A binder for this site had to fit two kinds of surface at once: helices bearing charged and aromatic side chains, and neighbouring strands where small residues leave the backbone exposed. The target was a YCII-related domain-containing protein from Aeromicrobium, and the binder was a nanobody, numbered sequentially along its chain. Every structure and binding effect described here came from computation, not measurement.

Target: MTTHYMILLPGGEDAWKQMTAEQREAAYQRHRDFAEQLTARGHEITGGAELEHSEHARVVRAEGDGHIVTQGPYTETTEQLSGFYLVASEDLDDLLDVCRLMAYDGGVAEVRRLLDEES

Starting nanobody: QVQLQESGGGVVGPGGSLRLACAFSGRTASIELLAWFRQTPGEERDFVAAIYRSSGTTSYGDFVEGRFTITRDNAKNTVNLQMNFLKPEDTADYYCAAREVFGYSGEYRYWGQGTQVTVSS

Modelled complex:
């Protein structure tokens, strides 16, 4: 049975800002390797995107009977989502093993199942 | 790492149709956004159309006005641009471009060499 997952990629935005061009390219190369391994091992990337820096985020909140919009991230943590993948898979354990490529050197991959009509 | 090759350009009369194809090869697993741009001499490149490889979601430049359709065939690693009701102002070099899932710098990383479309009156 094929199950759909979101792979969330939180990370340190201060560390990213301090990276050289060569260090950023190495990070993007890790993403290429991740995509290649997912495909080679029978998983399917069904979506994904890199996200803009959280300083450009908009947060909409209820306030009384109306709403306000603020700029910046919802949480005040140093780790913010850098992007995500959507992946279809028939083998969660193997998917998690591939995700170790994103956990290297303090990185994190959070894998969450999407609820669908057959789950 | 990724190579793009366009084909299908040519000369057509106003109101005519052409179908452009882009074949991409190499290490393509991370490619997610595929696009067509066009350029006339002395001008900046104009966005024509894009398609997400995985979802098939599309977007078009305003000047397209429903006349062009972008499609992809993931099994063949191709992206096509069907162009109908061509106008003289559609005359340009057409370029295929690709962007990876991660690699946001405002740039398409990979570009083809271009194929000429000429709409003669």
């Amino acid at each position: 049975m094929t199950t759909h997952y979101m792979i969330l990629l939180p990370g340190g935005e201060d560390a990213w800002k301090q990276m050289t061009a060569e260090q950023r390219e190495a990070a993007y190369q890790r993403h290429r390797d991740f995509a290649e391994q997912l495909t080679a091992r029978g998983h399917e990337i069904t979506g994904g995107a890199e996200l803009e820096h959280s300083e450009h985020a908009r947060v909409v909140r209820a306030e009384g009977d109306g709403h306000i919009v603020t700029q910046g991230p919802y949480t005040e943590t140093t780790e913010q989502l850098s992007g995500f993948y959507l992946v279809a898979s028939e083998d969660l354990d193997d998917l998690l093993d591939v995700c170790r490529l994103m956990a290297y050197d303090g990185g994190v991959a959070e894998v969450r199942r999407l609820l669908d009509e057959e789950s | 790492q990724v190579q793009l090759q366009e084909s299908g350009g040519g000369v057509v009369g106003p109101g005519g149709s052409l179908r452009l194809a882009c074949a991409f090869s190499g290490r393509t697993a991370s490619i997610e956004l595929l696009a067509w741009f066009r350029q006339t001499p002395g001008e900046e490149r104009d966005f024509v159309a894009a398609i997400y490889r995985s979802s098939g979601t599309t977007s078009y430049g305003d000047f397209v006005e429903g006349r062009f359709t972008i499609t992809r065939d993931n099994a063949k690693n191709t992206v096509n641009l069907q162009m109908n009701f061509l106008k003289p102002e559609d005359t340009a070099d057409y370029y295929c471009a690709a962007r990876e899932v991660f690699g946001y710098s405002g740039e398409y990383r990979y570009w083809g060499q271009g194929t000429q479309v000429t709409v003669s009156s």

At the start, the binder's CDR1 lay against target R32, D33, A35 and E36, while CDR2 touched target T46. In CDR3, V101 and F102 packed on the strands, and E100 and R109 paired with target R32 and E25. Each round edited the best design so far, called the reference, and was compared with it.

In the first round, G103->N in CDR3 sharply lowered predicted binding. The glycine's backbone had hydrogen-bonded to target E50, whereas the variant found no reliable docking position. The loop may have needed glycine's small size or its unusual backbone freedom.

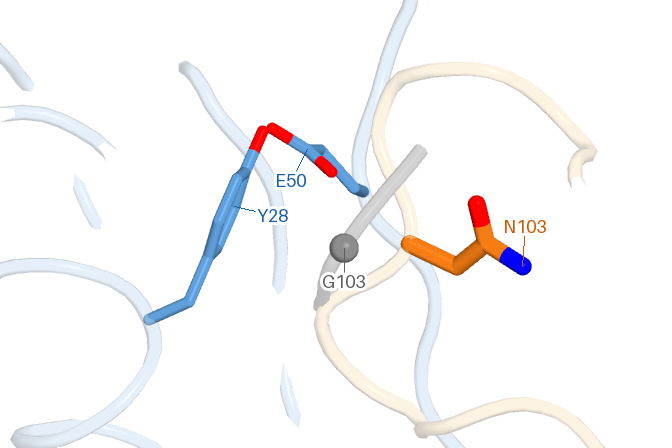
G103->N near target Y28 and E50, with the variant laid onto the earlier pose, the old side chain gray, the new one orange and target residues blue. The close-ups each come from a single predicted structure, whose polar contacts are dashed; the description keeps to bonds found in a majority of the models.

With R109->Y in CDR3, the binder was predicted to rank alongside the reference. Arginine had formed a salt bridge with target E25 but also sat near the positive target R32. Tyrosine made no lasting contact, so the lost attraction and the relieved repulsion may have cancelled.

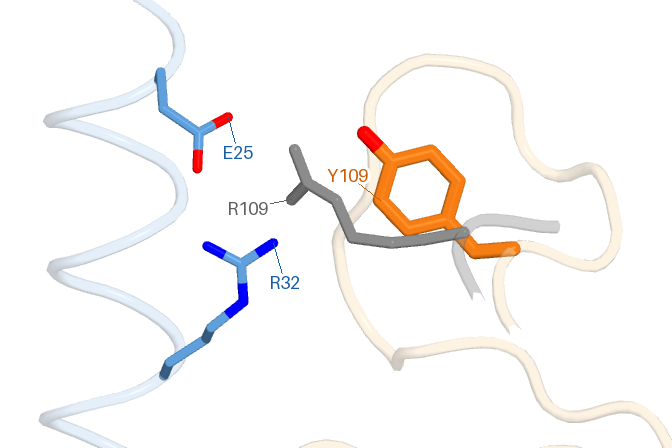
R109->Y with target E25 and R32.

The models suggested that S54->G in CDR2 would leave binding essentially untouched. Serine had packed on target T46 and hydrogen-bonded to its backbone. Glycine only grazed T46, while binder F102 gained contact with target S82. The serine's bond appeared dispensable.

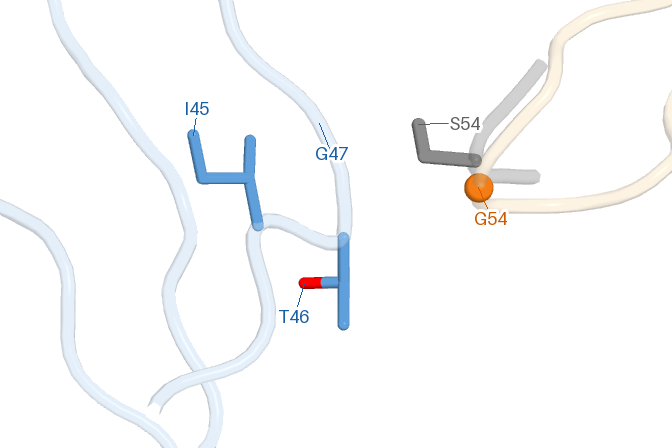
S54->G with target I45, T46 and G47.

Introducing Y104->F + R109->N into CDR3 was expected to weaken binding. Phenylalanine packed on target Y28, which tyrosine had only brushed, but asparagine gave up the salt bridge to target E25 without replacing it. The cost could not be assigned to either edit alone.

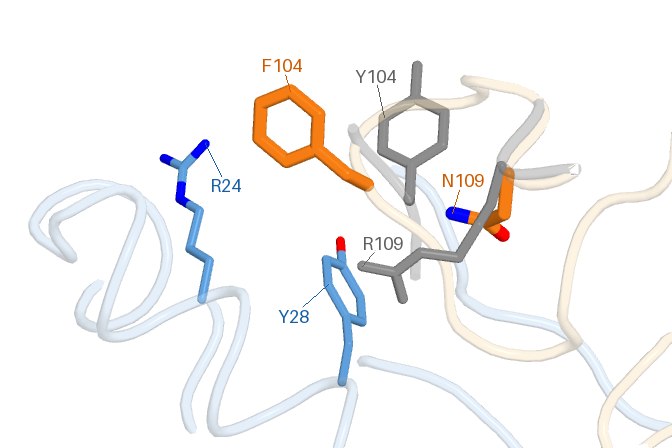
Y104->F + R109->N near target R24 and Y28, with the old binder laid onto the new pose.

Next, S55->H + F102->E reduced predicted binding greatly, and no credible complex emerged. In CDR2, S55 had held no stable contact, but F102 had nestled among target L9, Y28, H31, A49, E50, G83 and Y85. Putting a carboxylate into that largely hydrophobic pocket, beside an acid, was the likelier cause, although the edits were not tested separately.

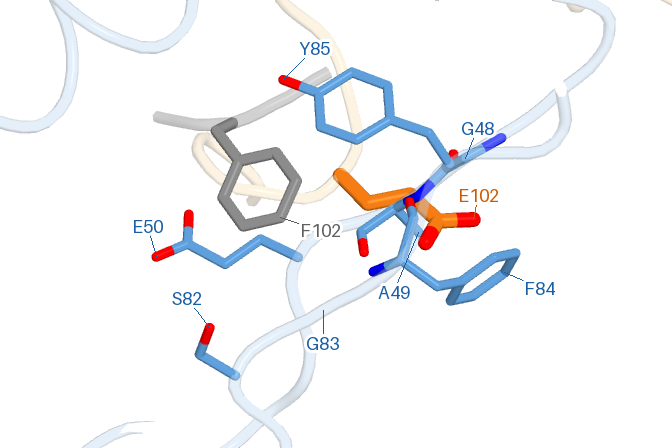
F102->E near target A49, E50, G83 and Y85, with the variant laid onto the earlier pose.

With S30->R in CDR1, the design ranked below the reference in predicted binding. Serine had rested against target R32. Arginine instead packed on target Y28 and formed a salt bridge with E50, in a different binding pose. A long positive side chain may have been unwelcome beside R32.

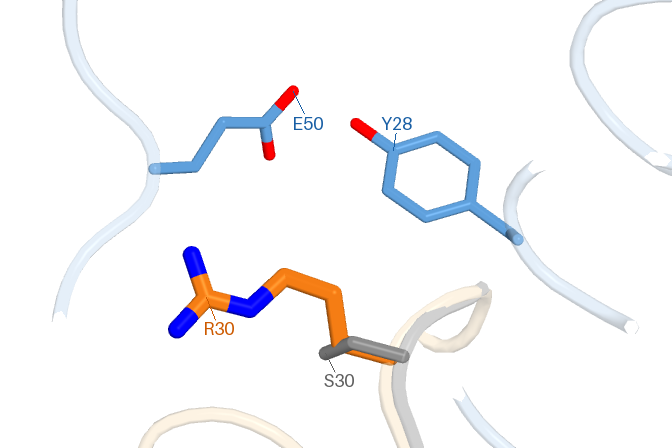
S30->R near target Y28 and E50, with the old binder laid onto the new pose.

Y104->V in CDR3 was predicted to make little difference. Like tyrosine, valine only skimmed target Y28 and E50, suggesting that the aromatic ring had contributed little.

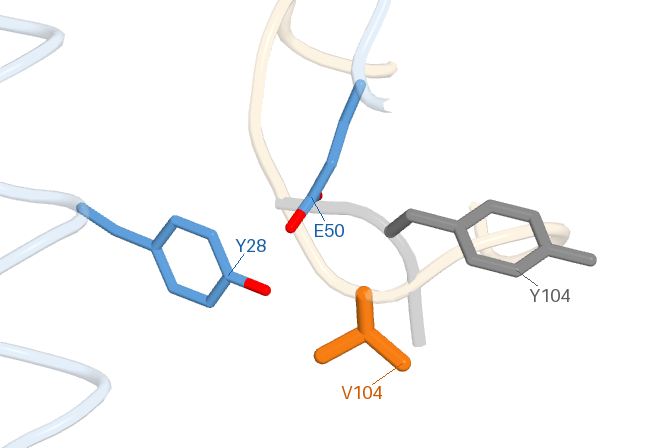
Y104->V with target Y28 and E50.

Introducing Y104->G was expected to improve binding. Where tyrosine had made glancing contact, the glycine backbone hydrogen-bonded to target Y28 and E50. In CDR1, the backbones of T28 and A29 gained hydrogen bonds to target E36, while binder R27 lost its salt bridge to that residue. Since valine had not helped, the gain probably came from glycine letting the loop settle closer, rather than simply from losing the ring. This design became the reference.

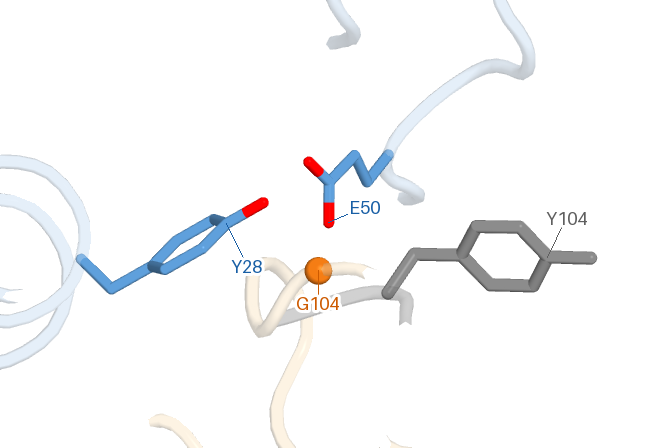
Y104->G with target Y28 and E50.

In CDR1, S30->G + E32->F lowered predicted binding. Glycine lost serine's packing on target R32 and just reached A35, while phenylalanine, like the glutamate before it, hardly met target G48. The backbone bonds from CDR1 to target E36 disappeared, as did binder R27's packing there, though its salt bridge returned. Together the edits seemed to unseat the loop.

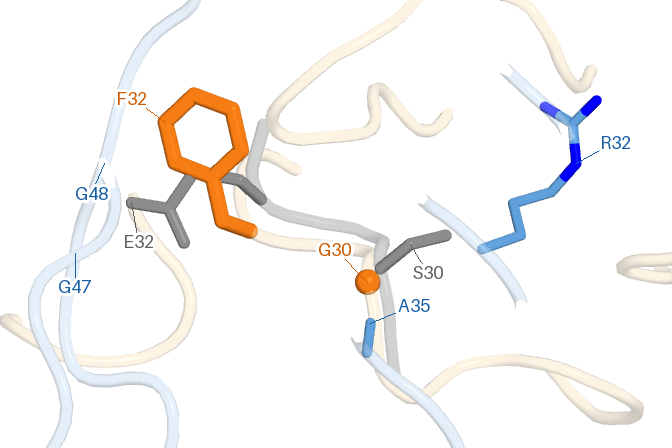
S30->G + E32->F with target R32, A35, G47 and G48.

With G103->P, the binder was predicted to fall below the reference. Proline packed on target Y28 but, lacking an amide hydrogen, could not donate a backbone hydrogen bond to E50 as glycine could. The backbone bonds from binder V101 to target E50 and from binder G104 to target Y28 also went, suggesting that the rigid ring distorted the loop.

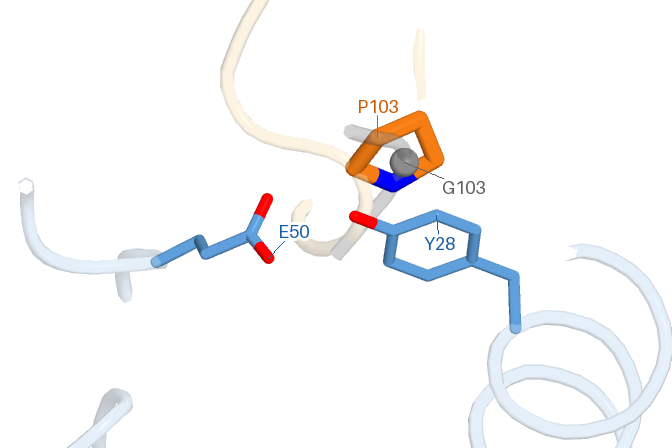
G103->P with target Y28 and E50.

According to the models, V101->Y in CDR3 would strengthen binding. Valine had packed on target G48, A49 and Y85. Tyrosine traded A49 for I45 and G47 and kept the backbone-to-backbone bond with target E50. Glycines leave a strand's surface open, which plausibly suited a broad, flat ring. The edit joined G104 in the reference.

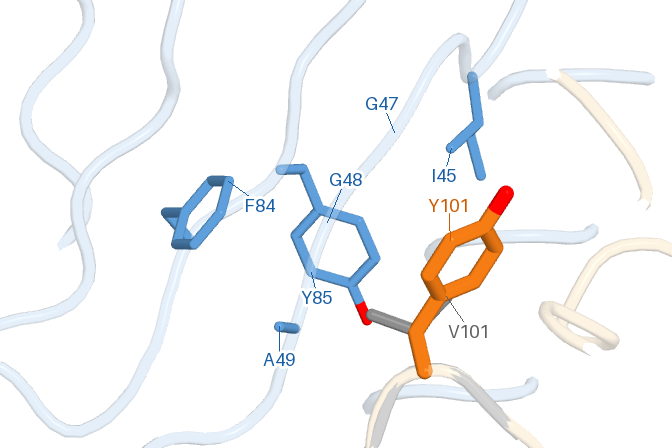
V101->Y with target I45, G47, G48, A49 and Y85.

Introducing Y101->V + G103->R was expected to weaken binding severely. The variant had no dependable pose in which to trace the former strand packing or bonds to target E50. Valine at 101 had docked well in the previous reference, which differed from this variant only at 103, so arginine was the probable reason docking failed.

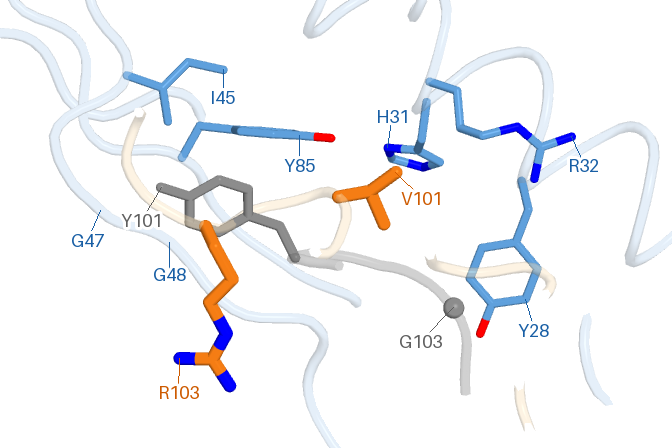
Y101->V + G103->R with target Y28, H31, R32, G48 and Y85.

On its own, G103->I reduced predicted binding. Isoleucine kept the backbone hydrogen bond to target E50, so the contacts did not explain the loss. Strain in a position suited to glycine would fit all the replacements tried there.

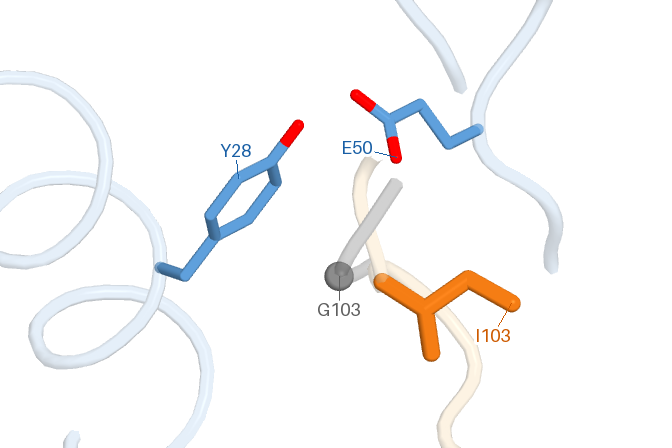
G103->I with target Y28 and E50.

With E32->Q + E100->D, the binder rose above the reference in predicted binding. In CDR1, glutamine hydrogen-bonded to the backbone of target G48, which glutamate had scarcely reached. An amide can donate a hydrogen bond where a carboxylate cannot. In CDR3, the shorter aspartate preserved the packing and salt bridge with target R32, though binder Y110 lost its hydrogen bond to that arginine. Neither edit could be credited alone, and both were carried forward.

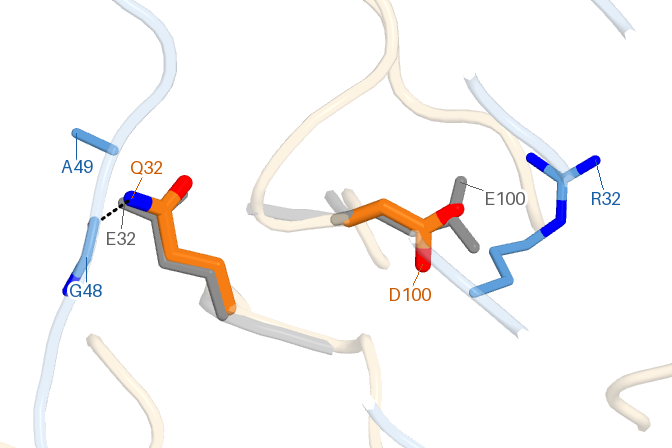
E32->Q + E100->D with target R32, G48 and A49.

Tried on this new reference, S30->R was predicted to compromise binding badly. Serine's contact with target R32 again gave way to a salt bridge with E50, and the pose again changed. Arginine may have competed for the acid that CDR3 relied on.

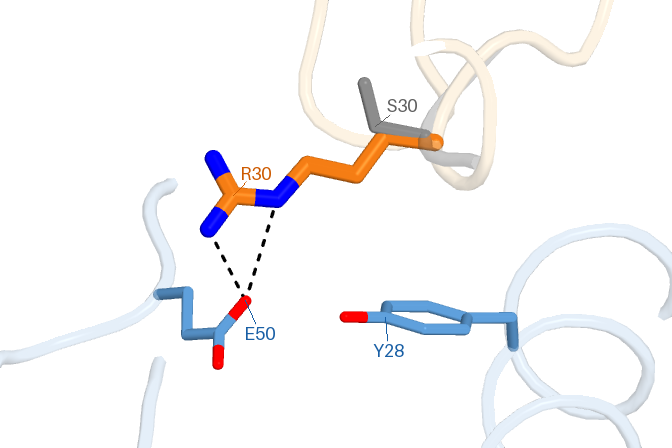
S30->R near target Y28 and E50, with the old binder laid onto the new pose.

Introducing Y101->R was expected to weaken binding greatly. Tyrosine had covered target I45, G47, G48 and Y85, whereas the arginine variant could not be placed with confidence. This uncharged patch had accepted valine and tyrosine but probably offered nothing to offset burying a charge.

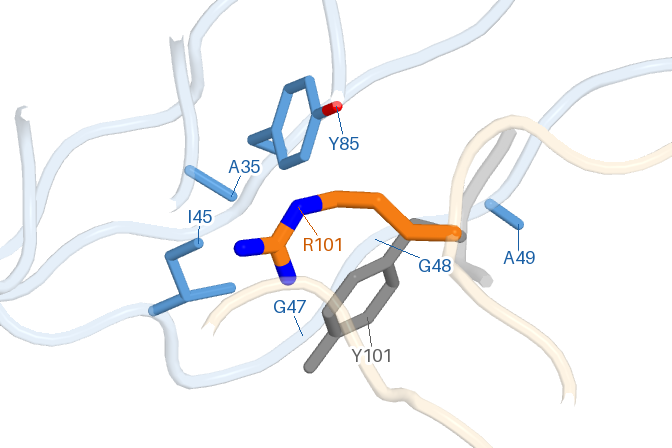
Y101->R near target I45, G47, G48 and Y85, with the variant laid onto the earlier pose.

Reverting with D100->E + Y101->V lowered predicted binding. Glutamate kept the salt bridge to target R32, and binder Y110 regained its hydrogen bond there. Valine returned to target A49 but gave up I45 and G47. The loss agreed with the earlier advantage of tyrosine, although the glutamate's share remained unknown.

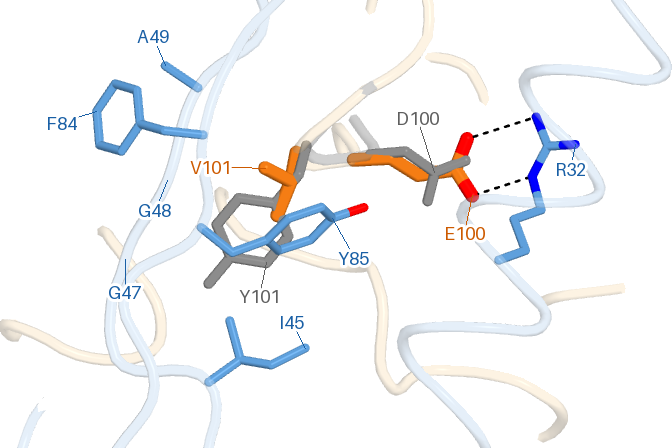
D100->E + Y101->V with target R32, I45, G47, G48 and Y85.

The best design overall carried E32->Q + E100->D + V101->Y + Y104->G. It ranked far above the starting nanobody in predicted binding, and its interface was modelled with confidence.

Final nanobody: QVQLQESGGGVVGPGGSLRLACAFSGRTASIQLLAWFRQTPGEERDFVAAIYRSSGTTSYGDFVEGRFTITRDNAKNTVNLQMNFLKPEDTADYYCAARDYFGGSGEYRYWGQGTQVTVSS

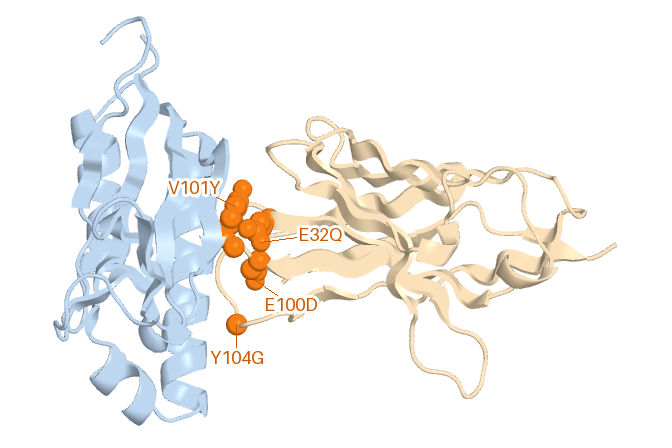
The whole final complex, with the target pale blue, the binder pale orange and side chains that differ from the start as orange spheres.

For this target, the predictions favored a CDR3 with aromatic residues followed by glycines. That meant tyrosine at binder 101 over the open strand surface, phenylalanine at 102 in the pocket by target L9, Y28 and Y85, and glycines at 103 and 104 presenting their backbone to target E50 and Y28. They also favored aspartate at binder 100, facing target R32, together with glutamine at binder 32, facing the target G48 backbone. The leading models kept a small serine at binder 30 and the CDR1 backbone against target E36, while binder 54 and 109 each tolerated a substitution. The changes to avoid were charge at binder 101 and probably 102, any replacement of G103, and arginine at 30, whose new salt bridge came with a shifted pose and weaker predicted binding.